The Tubulin/FtsZ GTPase domain-containing protein from the Asgard group offers a binder a surface of mixed chemistry. Aromatic and aliphatic side chains on its helices lie close to acidic and basic ones, so a partner must cover oily patches while accommodating nearby charges. The binder here is a 66-residue helical minibinder. All structures and changes in binding below are a computer model's predictions, not experimental observations.

Target: MSFLKKLRKKSIDIAVIAVGDAACTIGAKFIQNLKENKINVKSLAINTKNNFESKISDPYSDKFWFAEQYSSTNRDLELAKKLFEERKEALTDKLKNVVFYRIDDKKREEKLALHLIIASGGGTGSAGSMIVSKIIKDITGESPTIIFIVPEKHEPSVVQYNTATALFYLGFDSLGPNCPTILFDNEKLISVDKTLNIKDALEYCNNYLANTLSTTILAALQESSHEEFNAGLNDFFKSFSSEAKGIGVIISVDKTFESLEKAQNIRFSDIFFKELELTSSLTADITKARLGFLSIIAPHSYQTTFETKKIVKRFEKGSIKVSLTSLEEPILLIRGVITGLHPDFIERFWDIFERARDSRKEVLIQEEQIRNMKLVFSN

Starting binder: LDDFDSPEFRARFFRQMGIMRFGYFVRRLKRLGVSKKERKKLIKEMKKKLKEYGVEDSDLEEELND

Predicted complex (target, then binder):
């Protein structure tokens, strides 16, 4: 969006780590968008081997091919874990090179401002996200943020199981790395145009994810002069801290009006909450979140400030920070990251766990445990 | 690196997710308008199943508020 580029006042340095085939494809588009907007990015692609198609530009700073004899881990979490462990020292060295500006003899390095891990429910993506996040927390002292693409409901139960295991470990396990985990639900996004074939639908979702992430970051790089709603880059970073562990969502609302006067008189708080069903990366009751950052761009008026207050008041217990910027155009542009959502308010989260029970690993679980999983996770 | 296959990891997985699911279950019964009498009955049954995972009634007290 050209308005976000024009409003940019700050810079940020980002580490992007993509784990598995799907994540590496999505990560490439995201990194390209960041570079086009002159955002410094250090990046690492992680997979069993080089699976990039010859026609796709490869924007990654570095690569880690940890098991070149395998074209994939075939959704096998245990195999992926074993292969990563065999290369743990090399992986750790690669991660140090991407999350710090420079490594020198003093061994004290300045961290990049944001560390993002992109992953999905494959064996590589699930095992890798868990292992990589733990290593990053160990070497930096801070939890990275996970961008996790959740499986569609029709995908095999082993993929649901891998996802459930990863989501638990990353954000809810007391012994885990306490990561904010932003979920992207491709099934929700695909429903926009059901006439698309599978390749085109996946391409749409990949572009949506890359564009939504990059424009949300751009929105955090502006500087608002609003007296009350002047949240800045430090408030944006708090939504990615360990206090934001658990589930997060990205929000994107774009509206154009017939005239500036109409835009100035619109009650956009109602538009915002109505649009959440369509525009969030995952359907959730965001009013229950603990943390968040919202960027609102709208024409100047008392109505704009009042409507912004109405949005903030809907958040019951959370610390939601808002950057309100006036732009004399007939538009409403909202970008946000909302984190620390409790799974109680996320039906899709429990759908994943319900579908996880028929994984091939379940063959090794006693029948009583399988029955109790159905009871615990099925309503 | 953590052992994702271990019985200890699985026990934490079922225990912690079970506590969270219990809270969701209780709040859903309230949202659906289930009577207080029926909620007590269904909650008691779910507590019994959760004890099989080592979840004690004291672990669930915060989820039962109001």
């Amino acid at each position: 969006m050209s308005f976000l580029k024009k409003l940019r006042k700050k810079s940020i340095d980002i580490a992007v780590i993509a784990v598995g085939d799907a994540a590496c494809t999505i990560g490439a588009k995201f990194i390209q968008n960041l570079k086009e907007n002159k955002i410094n990015v250090k990046s690492l692609a992680i997979n069993t081997k080089n699976n990039f198609e010859s026609k796709i530009s490869d924007p990654y700073s570095d690569k880690f091919w940890f098991a070149e004899q395998y074209s994939s881990t075939n959704r096998d979490l245990e195999l992926a874990k074993k292969l990563f462990e065999e290369r743990k020292e090399a992986l750790t060295d690669k991660l140090k090179n991407v999350v710090f500006y420079r490594i020198d003899d003093k061994k004290r390095e300045e961290k990049l401002a944001l560390h993002l891990i992109i992953a999905s429910g494959g064996g590589t993506g699930s095992a890798g996200s868990m292992i990589v996040s733990k290593i990053i927390k160990d070497i930096t002292g801070e939890s990275p943020t996970i961008i996790f693409i959740v499986p569609e409901k029709h995908e095999p139960s082993v993929v649901q199981y891998n996802t459930a295991t990863a989501l638990f470990y990353l954000g809810f396990d007391s012994l885990g790395p306490n990561c904010p985990t932003i979920l992207f639900d491709n099934e929700k996004l695909i429903s926009v145009d059901k006439t698309l074939n599978i390749k085109d639908a996946l391409e749409y979702c990949n572009n949506y994810l890359a564009n939504t992430l990059s424009t949300t970051i751009l929105a955090a790089l502006q500087e608002s002069s609003h007296e009350e709603f002047n949240a800045g880059l430090n408030d944006f970073f708090k939504s990615f801290s360990s206090e934001a562990k658990g589930i997060g969502v990205i929000i994107s609302v774009d509206k154009t009006f017939e005239s500036l006067e109409k835009a100035q008189n619109i009650r956009f708080s109602d538009i915002f909450f109505k649009e959440l069903e369509l525009t969030s990366s995952l359907t959730a009751d965001i009013t229950k979140a603990r943390l968040g950052f919202l960027s609102i761009i709208a024409p100047h008026s008392y109505q704009t400030t009042f409507e912004t207050k109405k949005i903030v008041k809907r958040f019951e217990k959370g610390s939601i920070k808002v950057s309100l910027t006036s732009l004399e155009e007939p538009i409403l542009l909202i970008r946000g990251v909302i984190t620390g959502l409790h799974p109680d308010f996320i039906e899709r989260f429990w759908d994943i766990f319900e579908r996880a029970r028929d994984s091939r690993k379940e063959v090794l679980i006693q029948e009583e445990q399988i029955r109790n999983m159905k009871l615990v996770f099925s309503n | 690196l953590d052992d994702f296959d271990s019985p200890e990891f699985r026990a934490r997985f079922f225990r912690q997710m079970g506590i969270m699911r219990f809270g969701y279950f209780v709040r859903r019964l309230k949202r659906l308008g289930v009577s207080k009498k029926e909620r007590k009955k269904l909650i008691k049954e779910m507590k019994k199943k959760l004890k099989e995972y080592g979840v004690e009634d004291s672990d669930l007290e915060e989820e039962l508020n109001d």

Each design is compared with the parent sequence, meaning the best binder so far.

## Design 1: F9M

Problem. Binder F9, on the first helix, rests against target T165, F168 and Y169. What happens when it becomes methionine?

Solution. The design is expected to be a much weaker binder, and the edit is dropped. No reliable pose emerges. A flexible chain probably cannot hold this aromatic patch as the flat ring does.

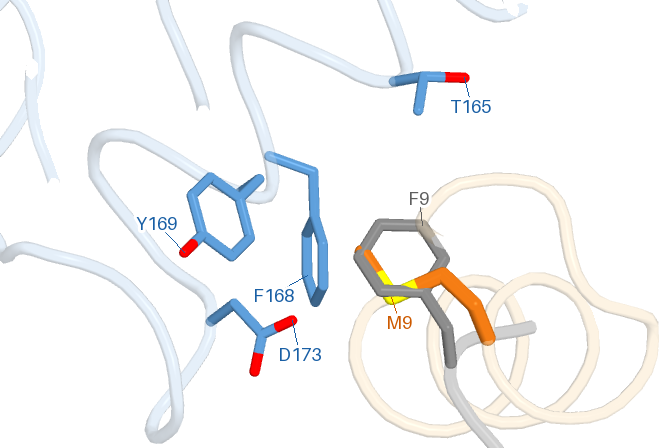
F9M near target T165, F168 and Y169, with the old side chain gray, the new one orange and target residues blue. Only one of the repeated predictions is pictured each time, with dashes for its possible hydrogen bonds; a bond that most other predictions lack is treated as absent in the text.

## Design 2: R12K

Problem. Binder R12, on the first helix, forms a salt bridge with D173 and lies against L175, both in a target loop. How does lysine compare?

Solution. Predicted binding is reduced, so R12 stays. The binder cannot be placed with confidence. Lysine keeps the charge, which suggests that arginine's reach or its broad guanidinium group also matters.

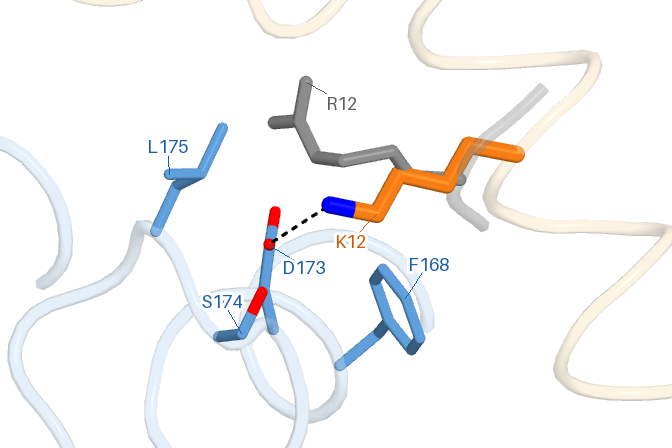
R12K near target F168, D173, S174 and L175.

## Design 3: D5L, R10K, R12M

Problem. Binder D5, in the N-terminal loop, pairs with target K361 but sits beside acidic E78. Binder R10 hydrogen-bonds to target Y161 near basic K361, and R12 pairs with target D173. What follows from editing all three?

Solution. The design underperforms in silico and is set aside. Its pose is uncertain. Removing the charges at positions 5 and 12 may cost their salt bridges, but no single edit can be blamed.

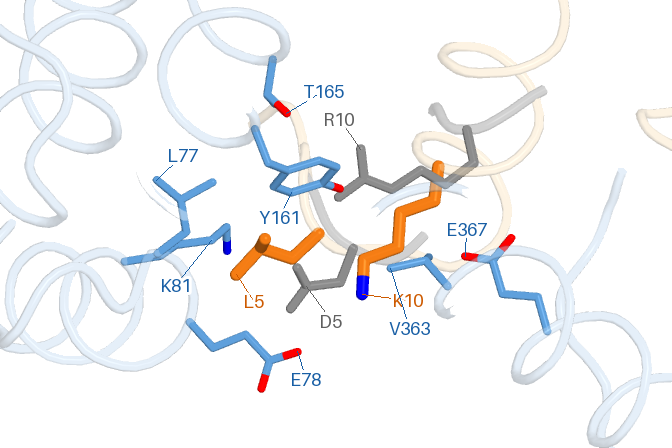
D5L and R10K near target E78, K81 and Y161.

## Design 4: D3E, F9L, E52D

Problem. Binder D3 pairs with target K81, and F9 covers target T165, F168 and Y169. E52, on the binder's second helix, lies near the like charge of target E368. What do these conservative edits do?

Solution. Predicted binding is essentially unchanged, and the parent sequence stands. The pose, however, is different: E3 meets target H342, L9 lies against F172, H342, P343 and W350, and D52 has no lasting contact. The tie therefore does not show that leucine can replace F9 in its original place.

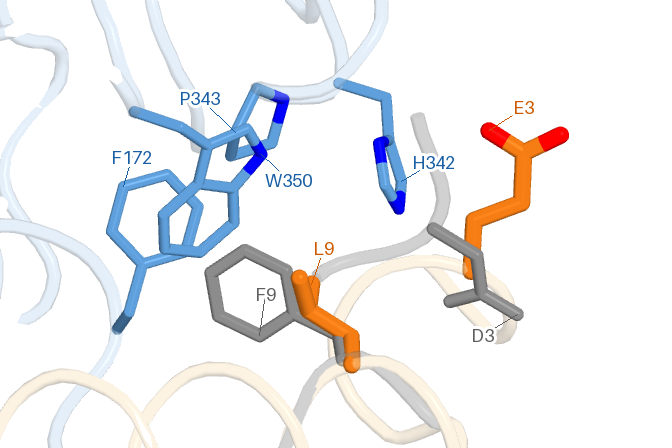
F9L and D3E near target F172, H342, P343 and W350, with the old binder overlaid on the new pose.

## Design 5: F14W, G18N, R27A

Problem. Along the binder's first helix, F14 touches target M373 and F377, G18 grazes V376, and R27 forms a salt bridge with D344. What is the combined effect of these edits?

Solution. The design is predicted to bind more tightly and becomes the parent sequence. In a shifted pose, W14 lies against target F353, N18 has no persistent partner, and A27 only brushes D344. The backbone of binder F4 and D5 gains hydrogen bonds to target E78, while M17 loses W350. The larger indole may suit the aromatic surface, though the edits share the credit.

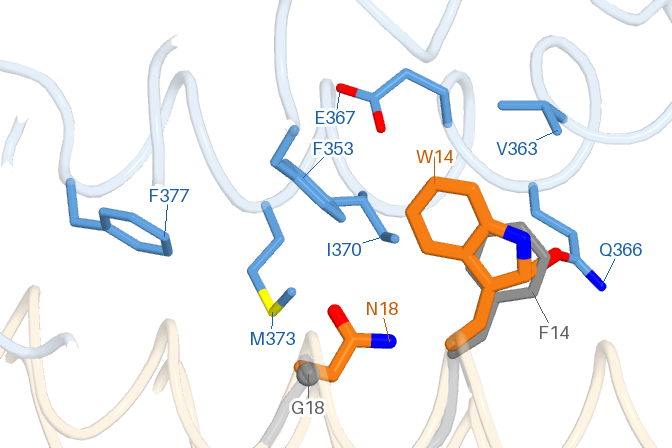
F14W and G18N near target F353, M373 and F377.

## Design 6: N18Q, G23K, F25Y

Problem. On the binder's first helix, N18 and F25 make no lasting target contact, and G23 just reaches target D344. How do larger side chains fare?

Solution. The predicted effect is negative, and none is kept. Q18 grazes target I370, while K23 and Y25 find no stable partner. Elsewhere, binder R21 loses a salt bridge to E354, Y24 leaves W350, and F4 loses its hydrogen bond to E78. The edits may disturb the helix's seating indirectly.

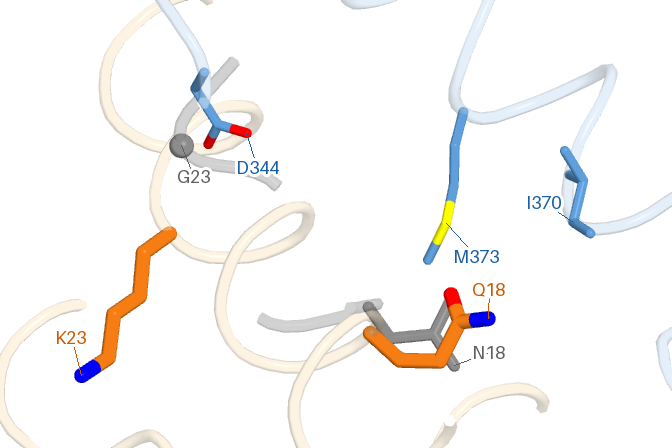
N18Q and G23K near target D344, I370 and M373.

## Design 7: M17F

Problem. Binder M17, midway along the first helix, nestles among target F168, F349 and F353. How does phenylalanine fare there?

Solution. The design is expected to be a weaker binder, so methionine remains. F17 keeps F353 and reaches W350 and L364, but gives up F168 and F349, and binder Y24 loses its packing against D344. A rigid ring seems less able than methionine to follow this pocket's shape.

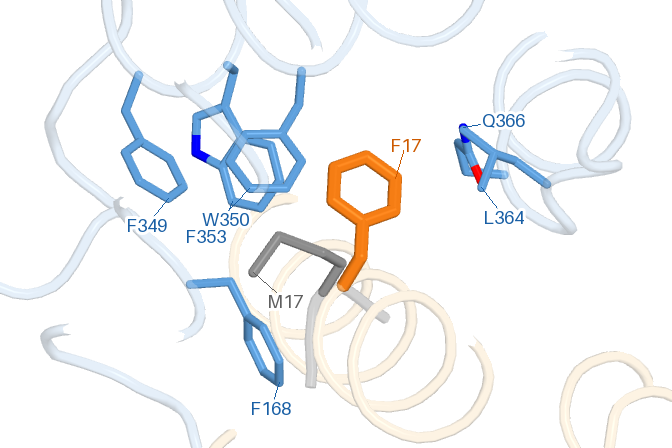
M17F near target F168, F349, W350, F353 and L364.

## Design 8: D3Y, Y24H, E63L

Problem. Binder D3 pairs with target K81 near acidic E78. Y24 lies against target D344 and W350 and hydrogen-bonds to E347. E63, on the binder's third helix, hydrogen-bonds to target H342 near acidic D344. What do these replacements do?

Solution. Predicted binding is greatly reduced, and the design is discarded. No dependable pose is found. The lost polar contacts and smaller ring at position 24 plausibly outweigh any relief of repulsion, but their contributions cannot be separated.

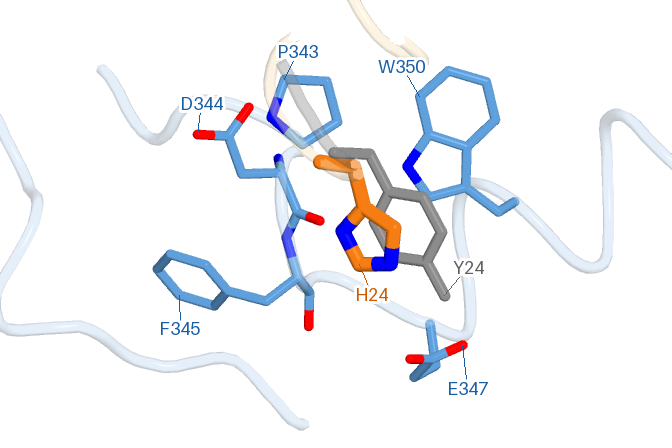
Y24H near target D344, E347 and W350, with the variant overlaid on the earlier pose.

## Design 9: R21H

Problem. Binder R21, on the first helix, rests on target W350 and forms a salt bridge with E354. What does histidine do here?

Solution. It outperforms arginine in silico by a wide margin, giving a new parent sequence. H21 fits against W350, F353 and E354 and hydrogen-bonds to E354. As the pose shifts, binder W14 gains Y161 and R357 and F4 regains I131, although the backbone hydrogen bonds to E78 disappear. The compact imidazole probably lets the helix settle against the aromatic rings while still satisfying the acid.

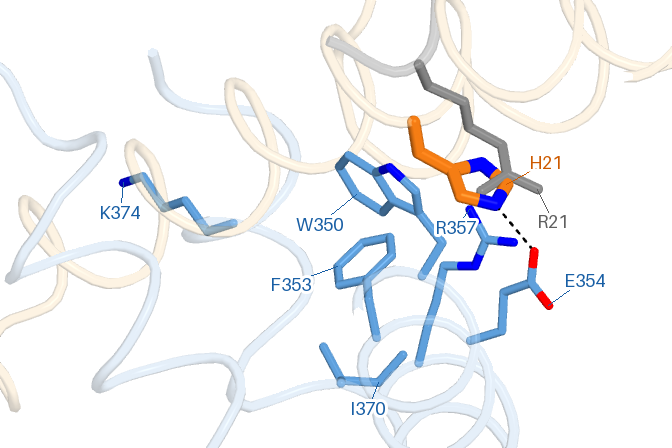
R21H near target W350, F353, E354 and R357.

## Design 10: W14F, N18G, H21R

Problem. Binder W14 now contacts target Y161, F353, R357 and R360. N18 touches F353 and hydrogen-bonds to R357, and H21 engages W350, F353 and E354. What happens when all three revert?

Solution. The design is predicted to bind far more weakly, so the reversions are rejected. The pose shifts: F14 retains only R357, G18 has no steady partner, and R21 restores the E354 salt bridge but misses F353. Joint coverage of F353 appears valuable, although undoing R21H could explain much of the drop.

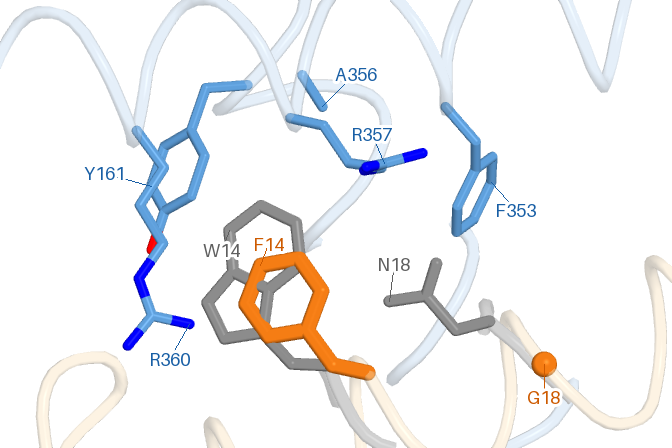
W14F and N18G near target Y161, F353, R357 and R360.

## Design 11: D2N

Problem. Binder D2, in the N-terminal loop, lies against target Y169 and hydrogen-bonds to it. How does the neutral amide compare?

Solution. The predicted effect is strongly negative, and D2 is retained. The pose moves, leaving N2 away from Y169 and just brushing target R290. Packing of binder R12 on D173, N18 on F353 and A27 on D344 also goes. A carboxylate accepts hydrogen bonds more strongly than an amide, which may help it anchor the loop.

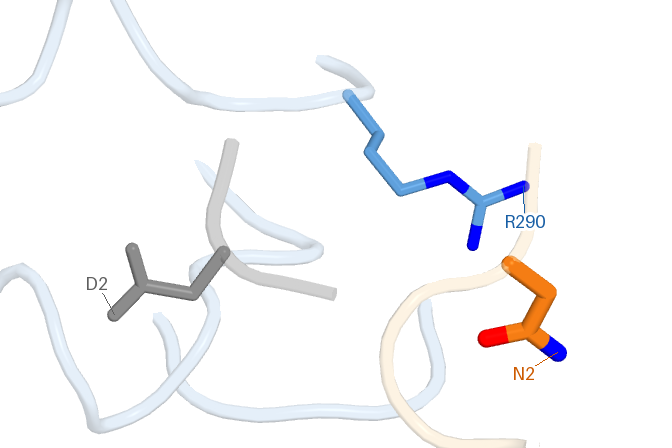
D2N near target R290, with the old binder overlaid on the new pose.

## Design 12: R28K

Problem. Binder R28, late in the first helix, has no persistent target contact. What does lysine change?

Solution. Predicted binding is about the same, and the parent sequence is kept. K28 also lacks a partner, which probably explains why this swap is tolerated when R12K is not.

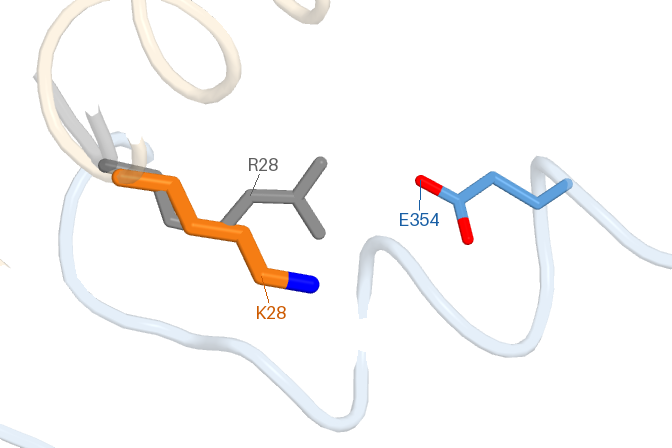
R28K near target E354.

## Design 13: A11G, F13L, M20Q

Problem. On the binder's first helix, A11 makes no lasting contact, F13 sits among target A164, T165, F168 and F353, and M20 covers F172, P343 and W350. How does this set of edits fare?

Solution. The design underperforms badly in silico and is not adopted. No trustworthy pose results. Glycine may loosen the helix, leucine may underfill the pocket, and glutamine brings polarity to an oily patch; any could contribute.

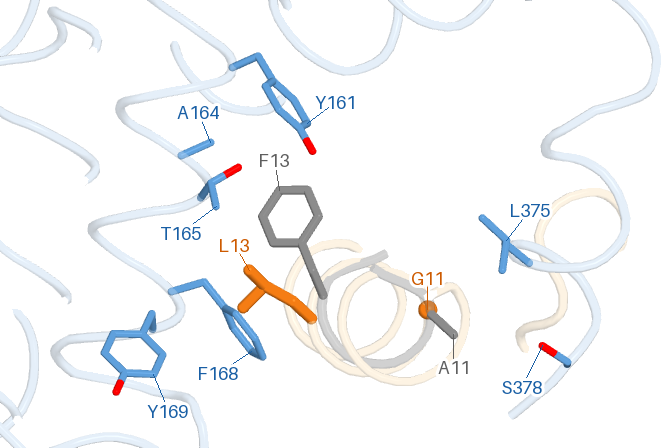
F13L and A11G near target A164, T165 and F168, with the variant overlaid on the earlier pose.

## What the target asks of a binder

Design 9 is the best overall, carrying F14W, G18N, R21H and R27A. It has a confidently modelled interface and is expected to be a much stronger binder than the start.

Final binder: LDDFDSPEFRARFWRQMNIMHFGYFVARLKRLGVSKKERKKLIKEMKKKLKEYGVEDSDLEEELND

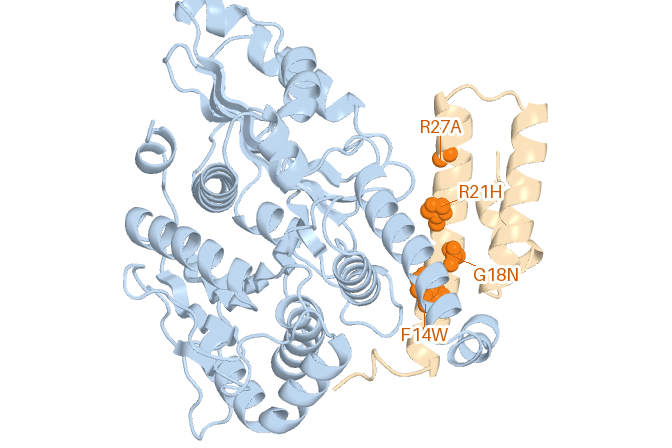
The final complex, with the target pale blue, the binder pale orange and the changed side chains as orange spheres.

The predictions favor a helix with a largely hydrophobic face over target F168, W350 and F353. That face carries an aromatic ring at binder position 9, flexible methionine at 17 and, most clearly, compact histidine at 21, which joins ring packing to a hydrogen bond with target E354. Binder F13, W14, N18, M20 and Y24 complete it, though their support comes from grouped edits.

At the edges, the predictions favor aspartate at binder position 2 for target Y169 and arginine at 12 for target D173. They argue against a rigid ring at 17, a flexible chain at 9, and seemingly mild swaps such as D2N or R12K where a side chain has a specific partner.